Swaps in a minibinder against a DUF7793 domain-containing protein

The binder covers a mostly helical surface of a DUF7793 domain-containing protein from a Flavobacteriales bacterium, where a strip of leucines and aromatic rings lies beside a lysine and an arginine. All structures and effects described here come from computation, not experiment.

Target sequence: MIDVLDSLKYLEKIELKTAVVLLRSDGIICIRVRDDAEVELEDSLETFEAVKKLGKGVKMPVLVLTGEGGTVSEESKRFSASKQAGEPTLAEAIVVRNFAHKLLVNFLIKFYRPGRPMRMFTSKGEAVEWLKSYQDKYGDISILV

Starting binder, 65 residues: MEEFKKEAKKLYKKFKKEYKKAKGDEKKEVIIDFAGDFQKLIIAYESKGSSKETDEFLEEFFAEA

The binder's first helix meets target F107 and F111. Its second runs from target R78 and Y112, past L108 and L104, to H101 and N98, and its third covers target F99, A100 and L103. Every residue numbered above 65 belongs to the target. Each candidate is built from, and compared with, the incumbent, the best design so far.

1. The binder is modified through E46D, D55N and A65V, and its predicted affinity falls. The hydrogen bond from E46 to target N98 disappears, plausibly because aspartate is one carbon shorter, and binder Q39 leaves target H101. N55 and V65 keep their predecessors' partners, target F99 and F107. The starting design remains the incumbent.

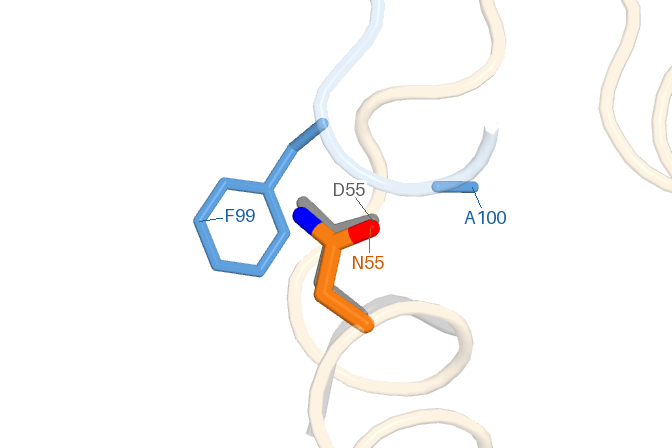
D55N beside target F99 and A100, with the old side chain gray, the new one orange and target residues blue. Each close-up shows one of several predicted models, with close polar atoms joined by dashes; some don't hold up in repeat predictions, and the text doesn't count them.

2. Carrying K28M, I32H and F38Y, the modelled complex appears far less stable than the incumbent. Originally K28 and I32 rest on target Y112, I32 also touches R78, and F38 sits on L104. The candidate cannot be placed reliably, so its contacts are unknown. Added polarity at two hydrophobic positions may be responsible.

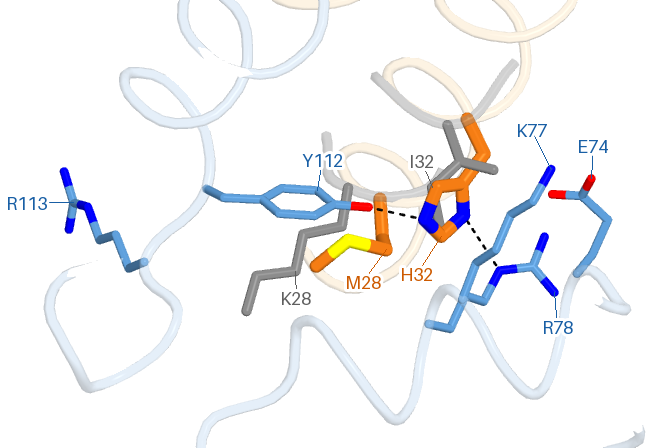
I32H and K28M near target K77, R78, Y112 and R113.

3. If the binder takes on F38Q, I43M and D55N, its engagement is predicted to be severely impaired. The old residues touch target L104, H101 and F99, respectively, and no dependable binding arrangement emerges with the new ones. Trading a phenyl ring for an amide against leucine is a likely cost, though not tested alone.

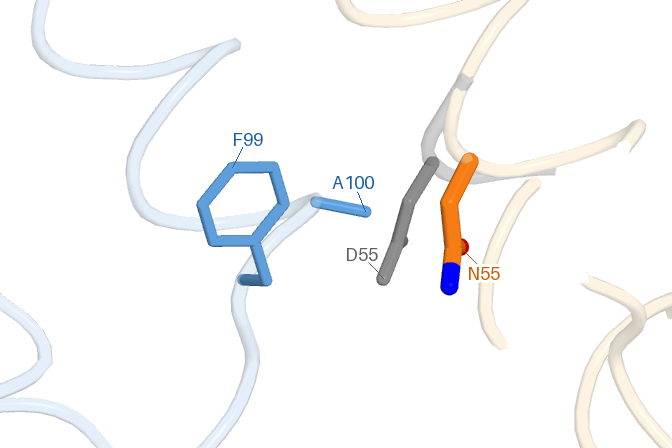
D55N near target F99 and A100, with the candidate overlaid on the incumbent's pose.

4. With I31D and E59Q, predicted affinity falls steeply. Binder I31 nestles among target L108, F111 and Y112, while E59 lies along F99 and L103. The candidate's position on the target is uncertain. An aspartate at 31 would presumably pay heavily to shed water from its charge among those neighbours.

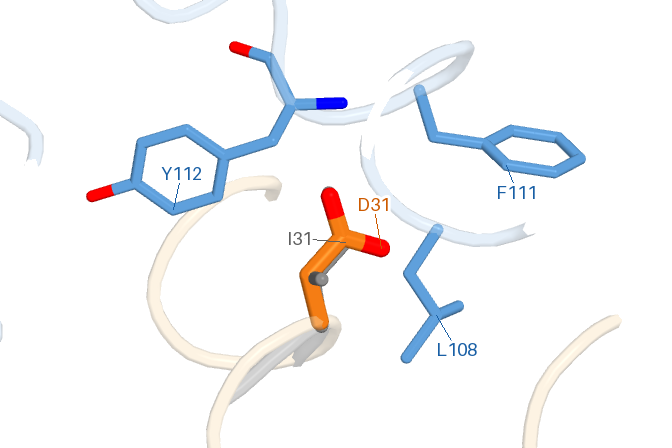
I31D among target L108, F111 and Y112, superimposed on the incumbent's pose.

5. Carrying K28M, E46S and F62A, the computed complex looks much less stable, and it has no well-defined geometry. In the incumbent, K28 touches target Y112, E46 bonds to N98, and F62 spans L103, L104 and F107. Alanine probably cannot fill the ring's space, and serine may fall short of N98.

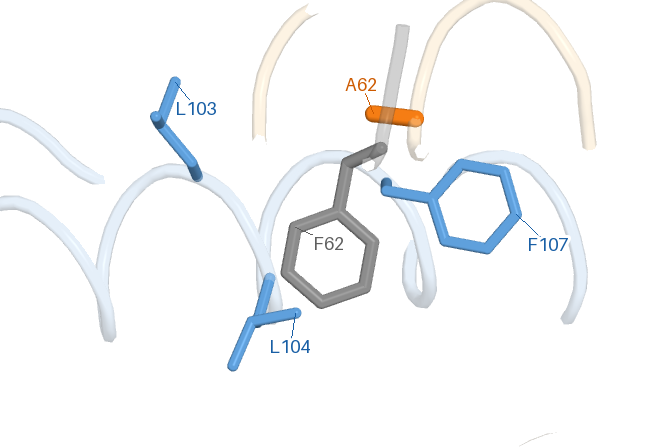
F62A facing target L103, L104 and F107.

6. If the binder takes on I31T and I32F, its engagement is expected to be enhanced. T31, branched like isoleucine and uncharged, retains target L108, F111 and Y112. F32 keeps target R78 and Y112 and adds K77 and A81, although binder K28 eases away from Y112. The ring's wider coverage may explain the gain, but the swaps are not separated. Both pass into the new incumbent.

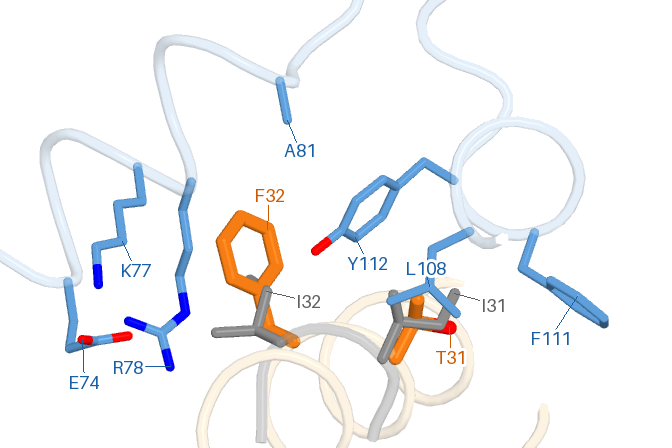
I32F and I31T with target K77, R78, A81, L108, F111 and Y112.

7. The binder is altered through E18K and Q39E, and its predicted affinity holds about steady. Position 18 has no lasting target contact with either charge, and E39 leans on target H101 as glutamine does. Unchanged partners fit the unchanged outcome, and neither swap is kept.

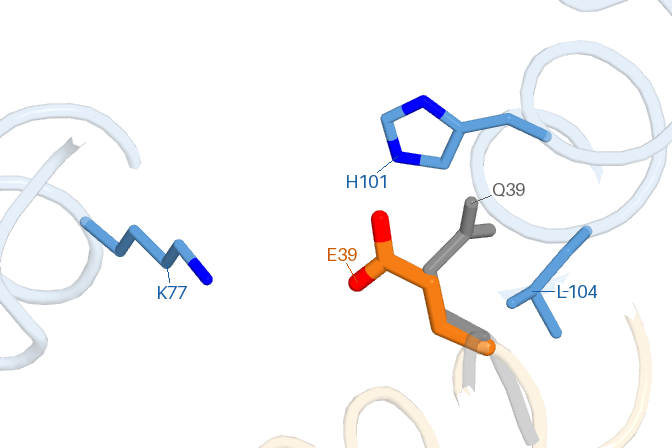
Q39E near target K77, H101 and L104.

8. Carrying L58M and E59D, the modelled complex appears far less stable than the incumbent. M58 holds target A100 and reaches L104, while the shorter D59 keeps L103 but loses F99. Elsewhere, binder I42 loses target L104 and F32 loses A81. Methionine may be displacing a neighbour, so its extra contact need not be a net gain.

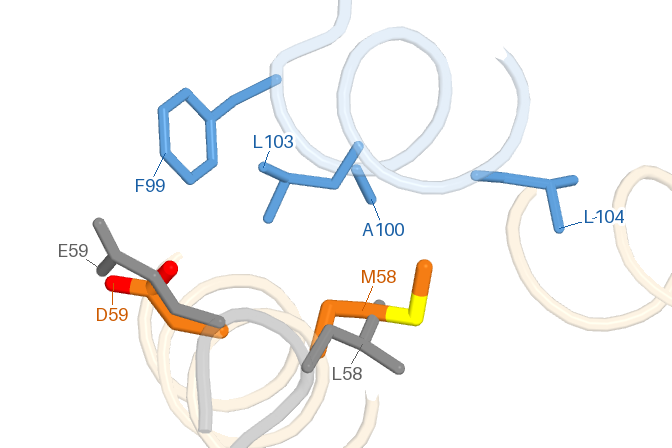
L58M and E59D against target F99, A100, L103 and L104.

9. If the binder adopts K28R, A35G and S50F, its engagement is predicted to improve. Whereas K28 only grazes target Y112 and R113, R28 donates a hydrogen bond to the backbone of R78. G35 still brushes target L104 and L108 but no longer Y112, and position 50 stays off the target. Arginine's reach may help, though its share is unknown. All three swaps are carried forward.

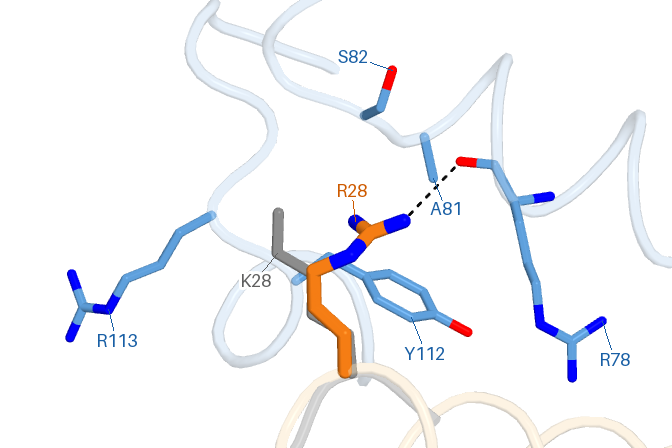
K28R amid target R78, A81, S82, Y112 and R113.

10. Modified through Y19W, E29Q and Q39N, the binder loses predicted affinity. W19 stays on target F111, and N39 turns a packing contact with H101 into a hydrogen bond. Neutral Q29, however, gives up the salt bridge to target R78, and binder R28 loses its backbone bond there. The losses around R78 seem to outweigh the new bond, and the incumbent stands.

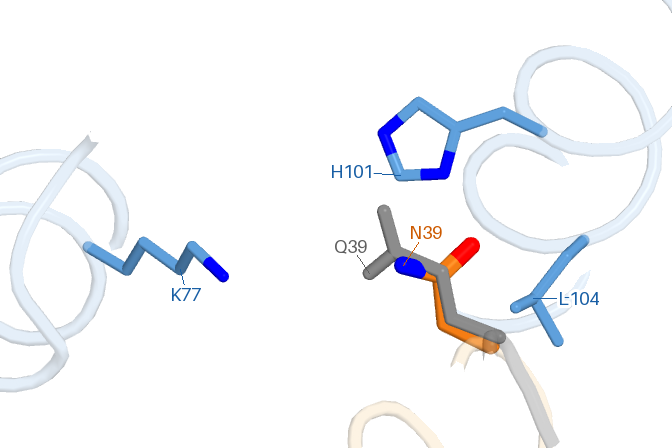
Q39N alongside target K77, H101 and L104.

11. With I43L and D55Q, the computed complex appears less stable than the incumbent. Neither residue at 43 touches the target consistently, Q55 retains target F99, and binder R28 even gains a hydrogen bond to the backbone of A81. These contacts do not explain the decline.

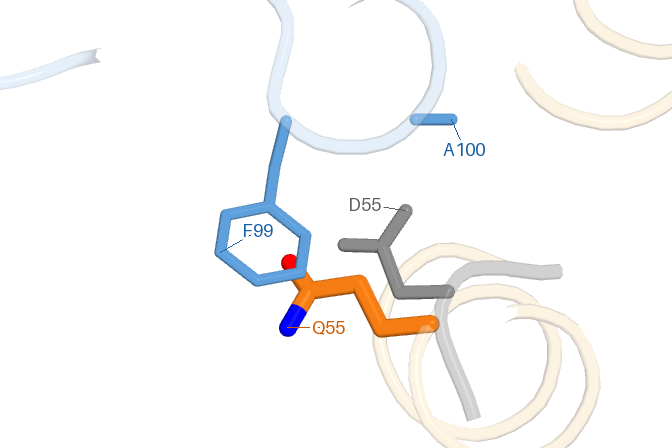
D55Q next to target F99 and A100.

12. Should the binder take on Q39F and I42F, its engagement is expected to suffer greatly. Position 39 moves from target H101 to L104, while position 42 gives up L104 and keeps A100. The hydrogen bonds from binder R28 to target R78 and from E46 to N98 both vanish. Two bulky rings may crowd the middle and unseat both ends.

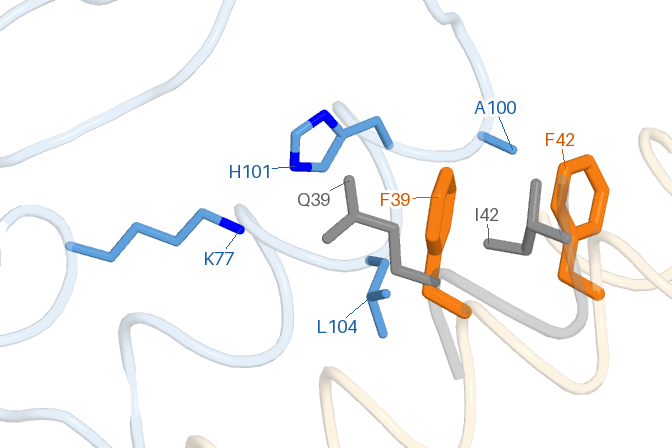
I42F and Q39F with target K77, A100, H101 and L104.

13. The binder is changed through F15H, I42V and L58A, and its predicted affinity drops sharply. In the incumbent, F15 meets target F111, I42 meets A100 and L104, and L58 meets A100. The candidate finds no trustworthy placement. Each swap shrinks a hydrophobic side chain or makes it more polar, which probably erodes the packing.

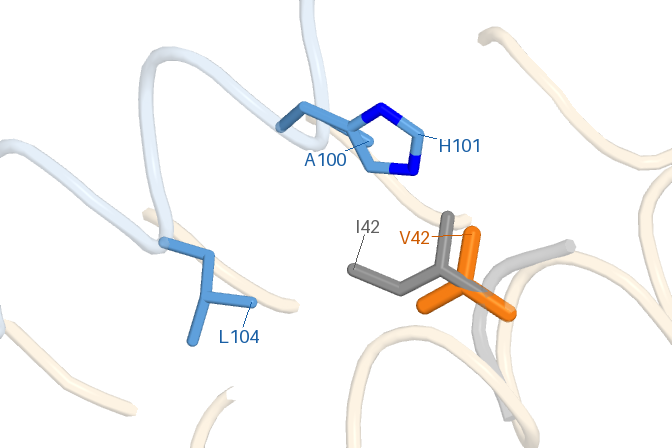
I42V near target A100, H101 and L104, laid over the incumbent's pose.

14. Carrying F15M, E46H and L58H, the modelled complex looks far less stable. The replaced residues touch target F111, N98 and A100, respectively, and the new geometry is too uncertain to read. Losing an aromatic pairing could contribute, as could setting a polar ring against alanine.

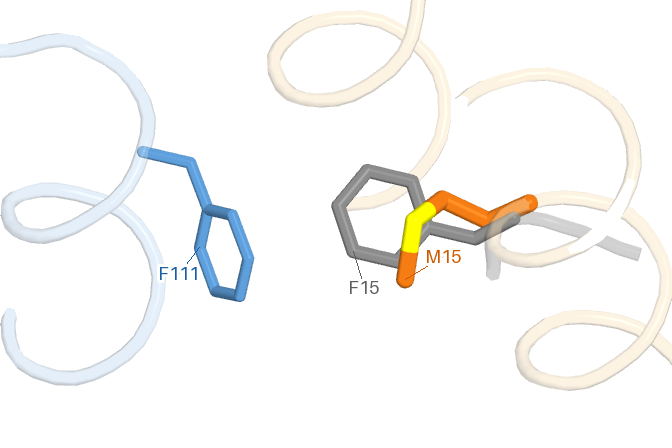
F15M opposite target F111.

15. If the binder takes on F38I and E59Q, its engagement is predicted to be impaired. I38 still touches target L104 and Q59 keeps F99 and L103, but binder I42 slips off L104. The ring at 38 may help organize that patch. Because E59Q permits a defined complex here, I31D looks the likelier problem in candidate 4, although the backgrounds differ.

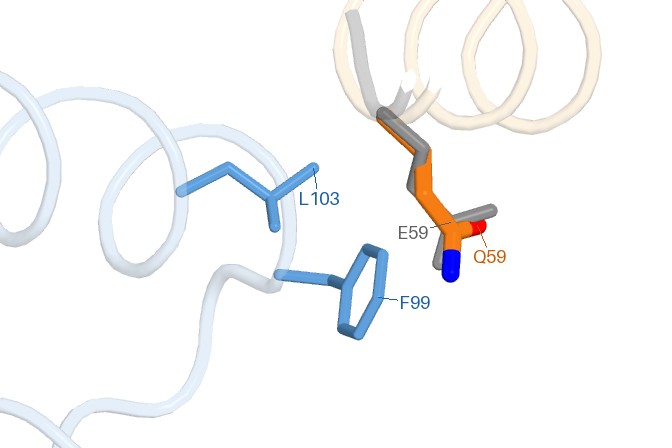
E59Q beside target F99 and L103.

16. The binder is modified through Q39E, E46Q and S51T, and its predicted affinity rises. Position 39 exchanges contact with target H101 for a salt bridge to K77, and Q46, as long as glutamate, preserves the bond to N98. Position 51 stays off the target, and binder R28 releases the backbone of R78. The salt bridge may help, but Q39E gives neither bridge nor gain in candidate 7, so context seems to matter. This candidate becomes the incumbent.

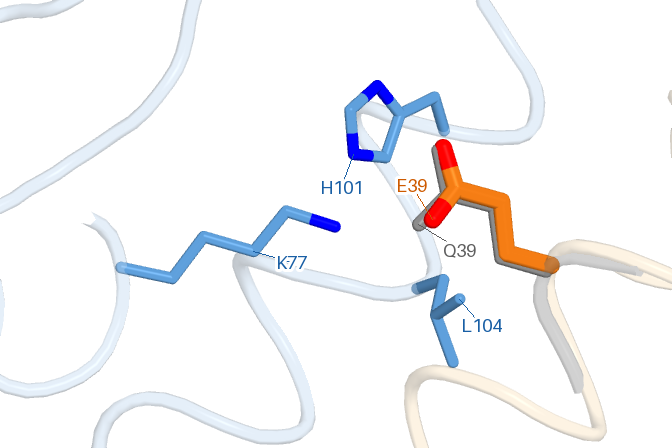
Q39E with target K77, H101 and L104.

Candidate 16 is the best design overall and is predicted to bind far better than the start. It carries K28R, I31T, I32F, A35G, Q39E, E46Q, S50F and S51T.

Final sequence: MEEFKKEAKKLYKKFKKEYKKAKGDEKREVTFDFGGDFEKLIIAYQSKGFTKETDEFLEEFFAEA

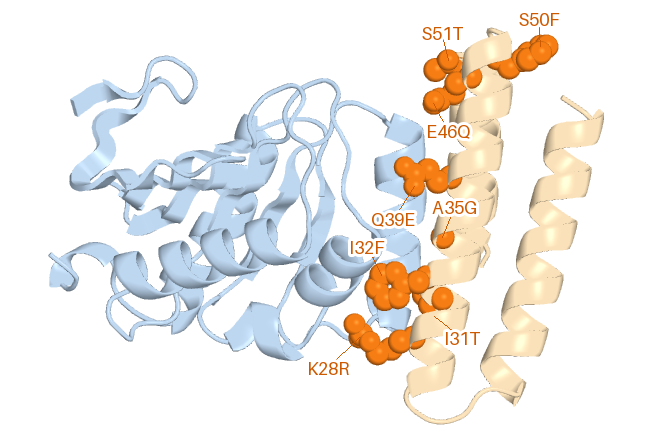
The whole final complex, with the target pale blue, the binder pale orange and side chains that differ from the start as orange spheres.

The predictions favor aromatic cover for the target's hydrophobic strip: binder Y12 on F107, F15 and Y19 on F111, F34 on L108, F38 on L104, and F62 across L103, L104 and F107. They also favor an uncharged, branched residue at 31, phenylalanine at 32, and retention of I42, D55, L58 and E59.

At the rim, they favor glutamates at binder 29 and 39 facing target R78 and K77, a glutamine or glutamate at 46 to reach N98, and arginine at 28, which in the final model bonds to the backbone of target Y112. Candidates fare worse with a charge at 31, replacements for F38, a truncated F62, shorter side chains at 46, or rings at both 39 and 42. Since every candidate combines swaps, these preferences for individual positions remain inferences.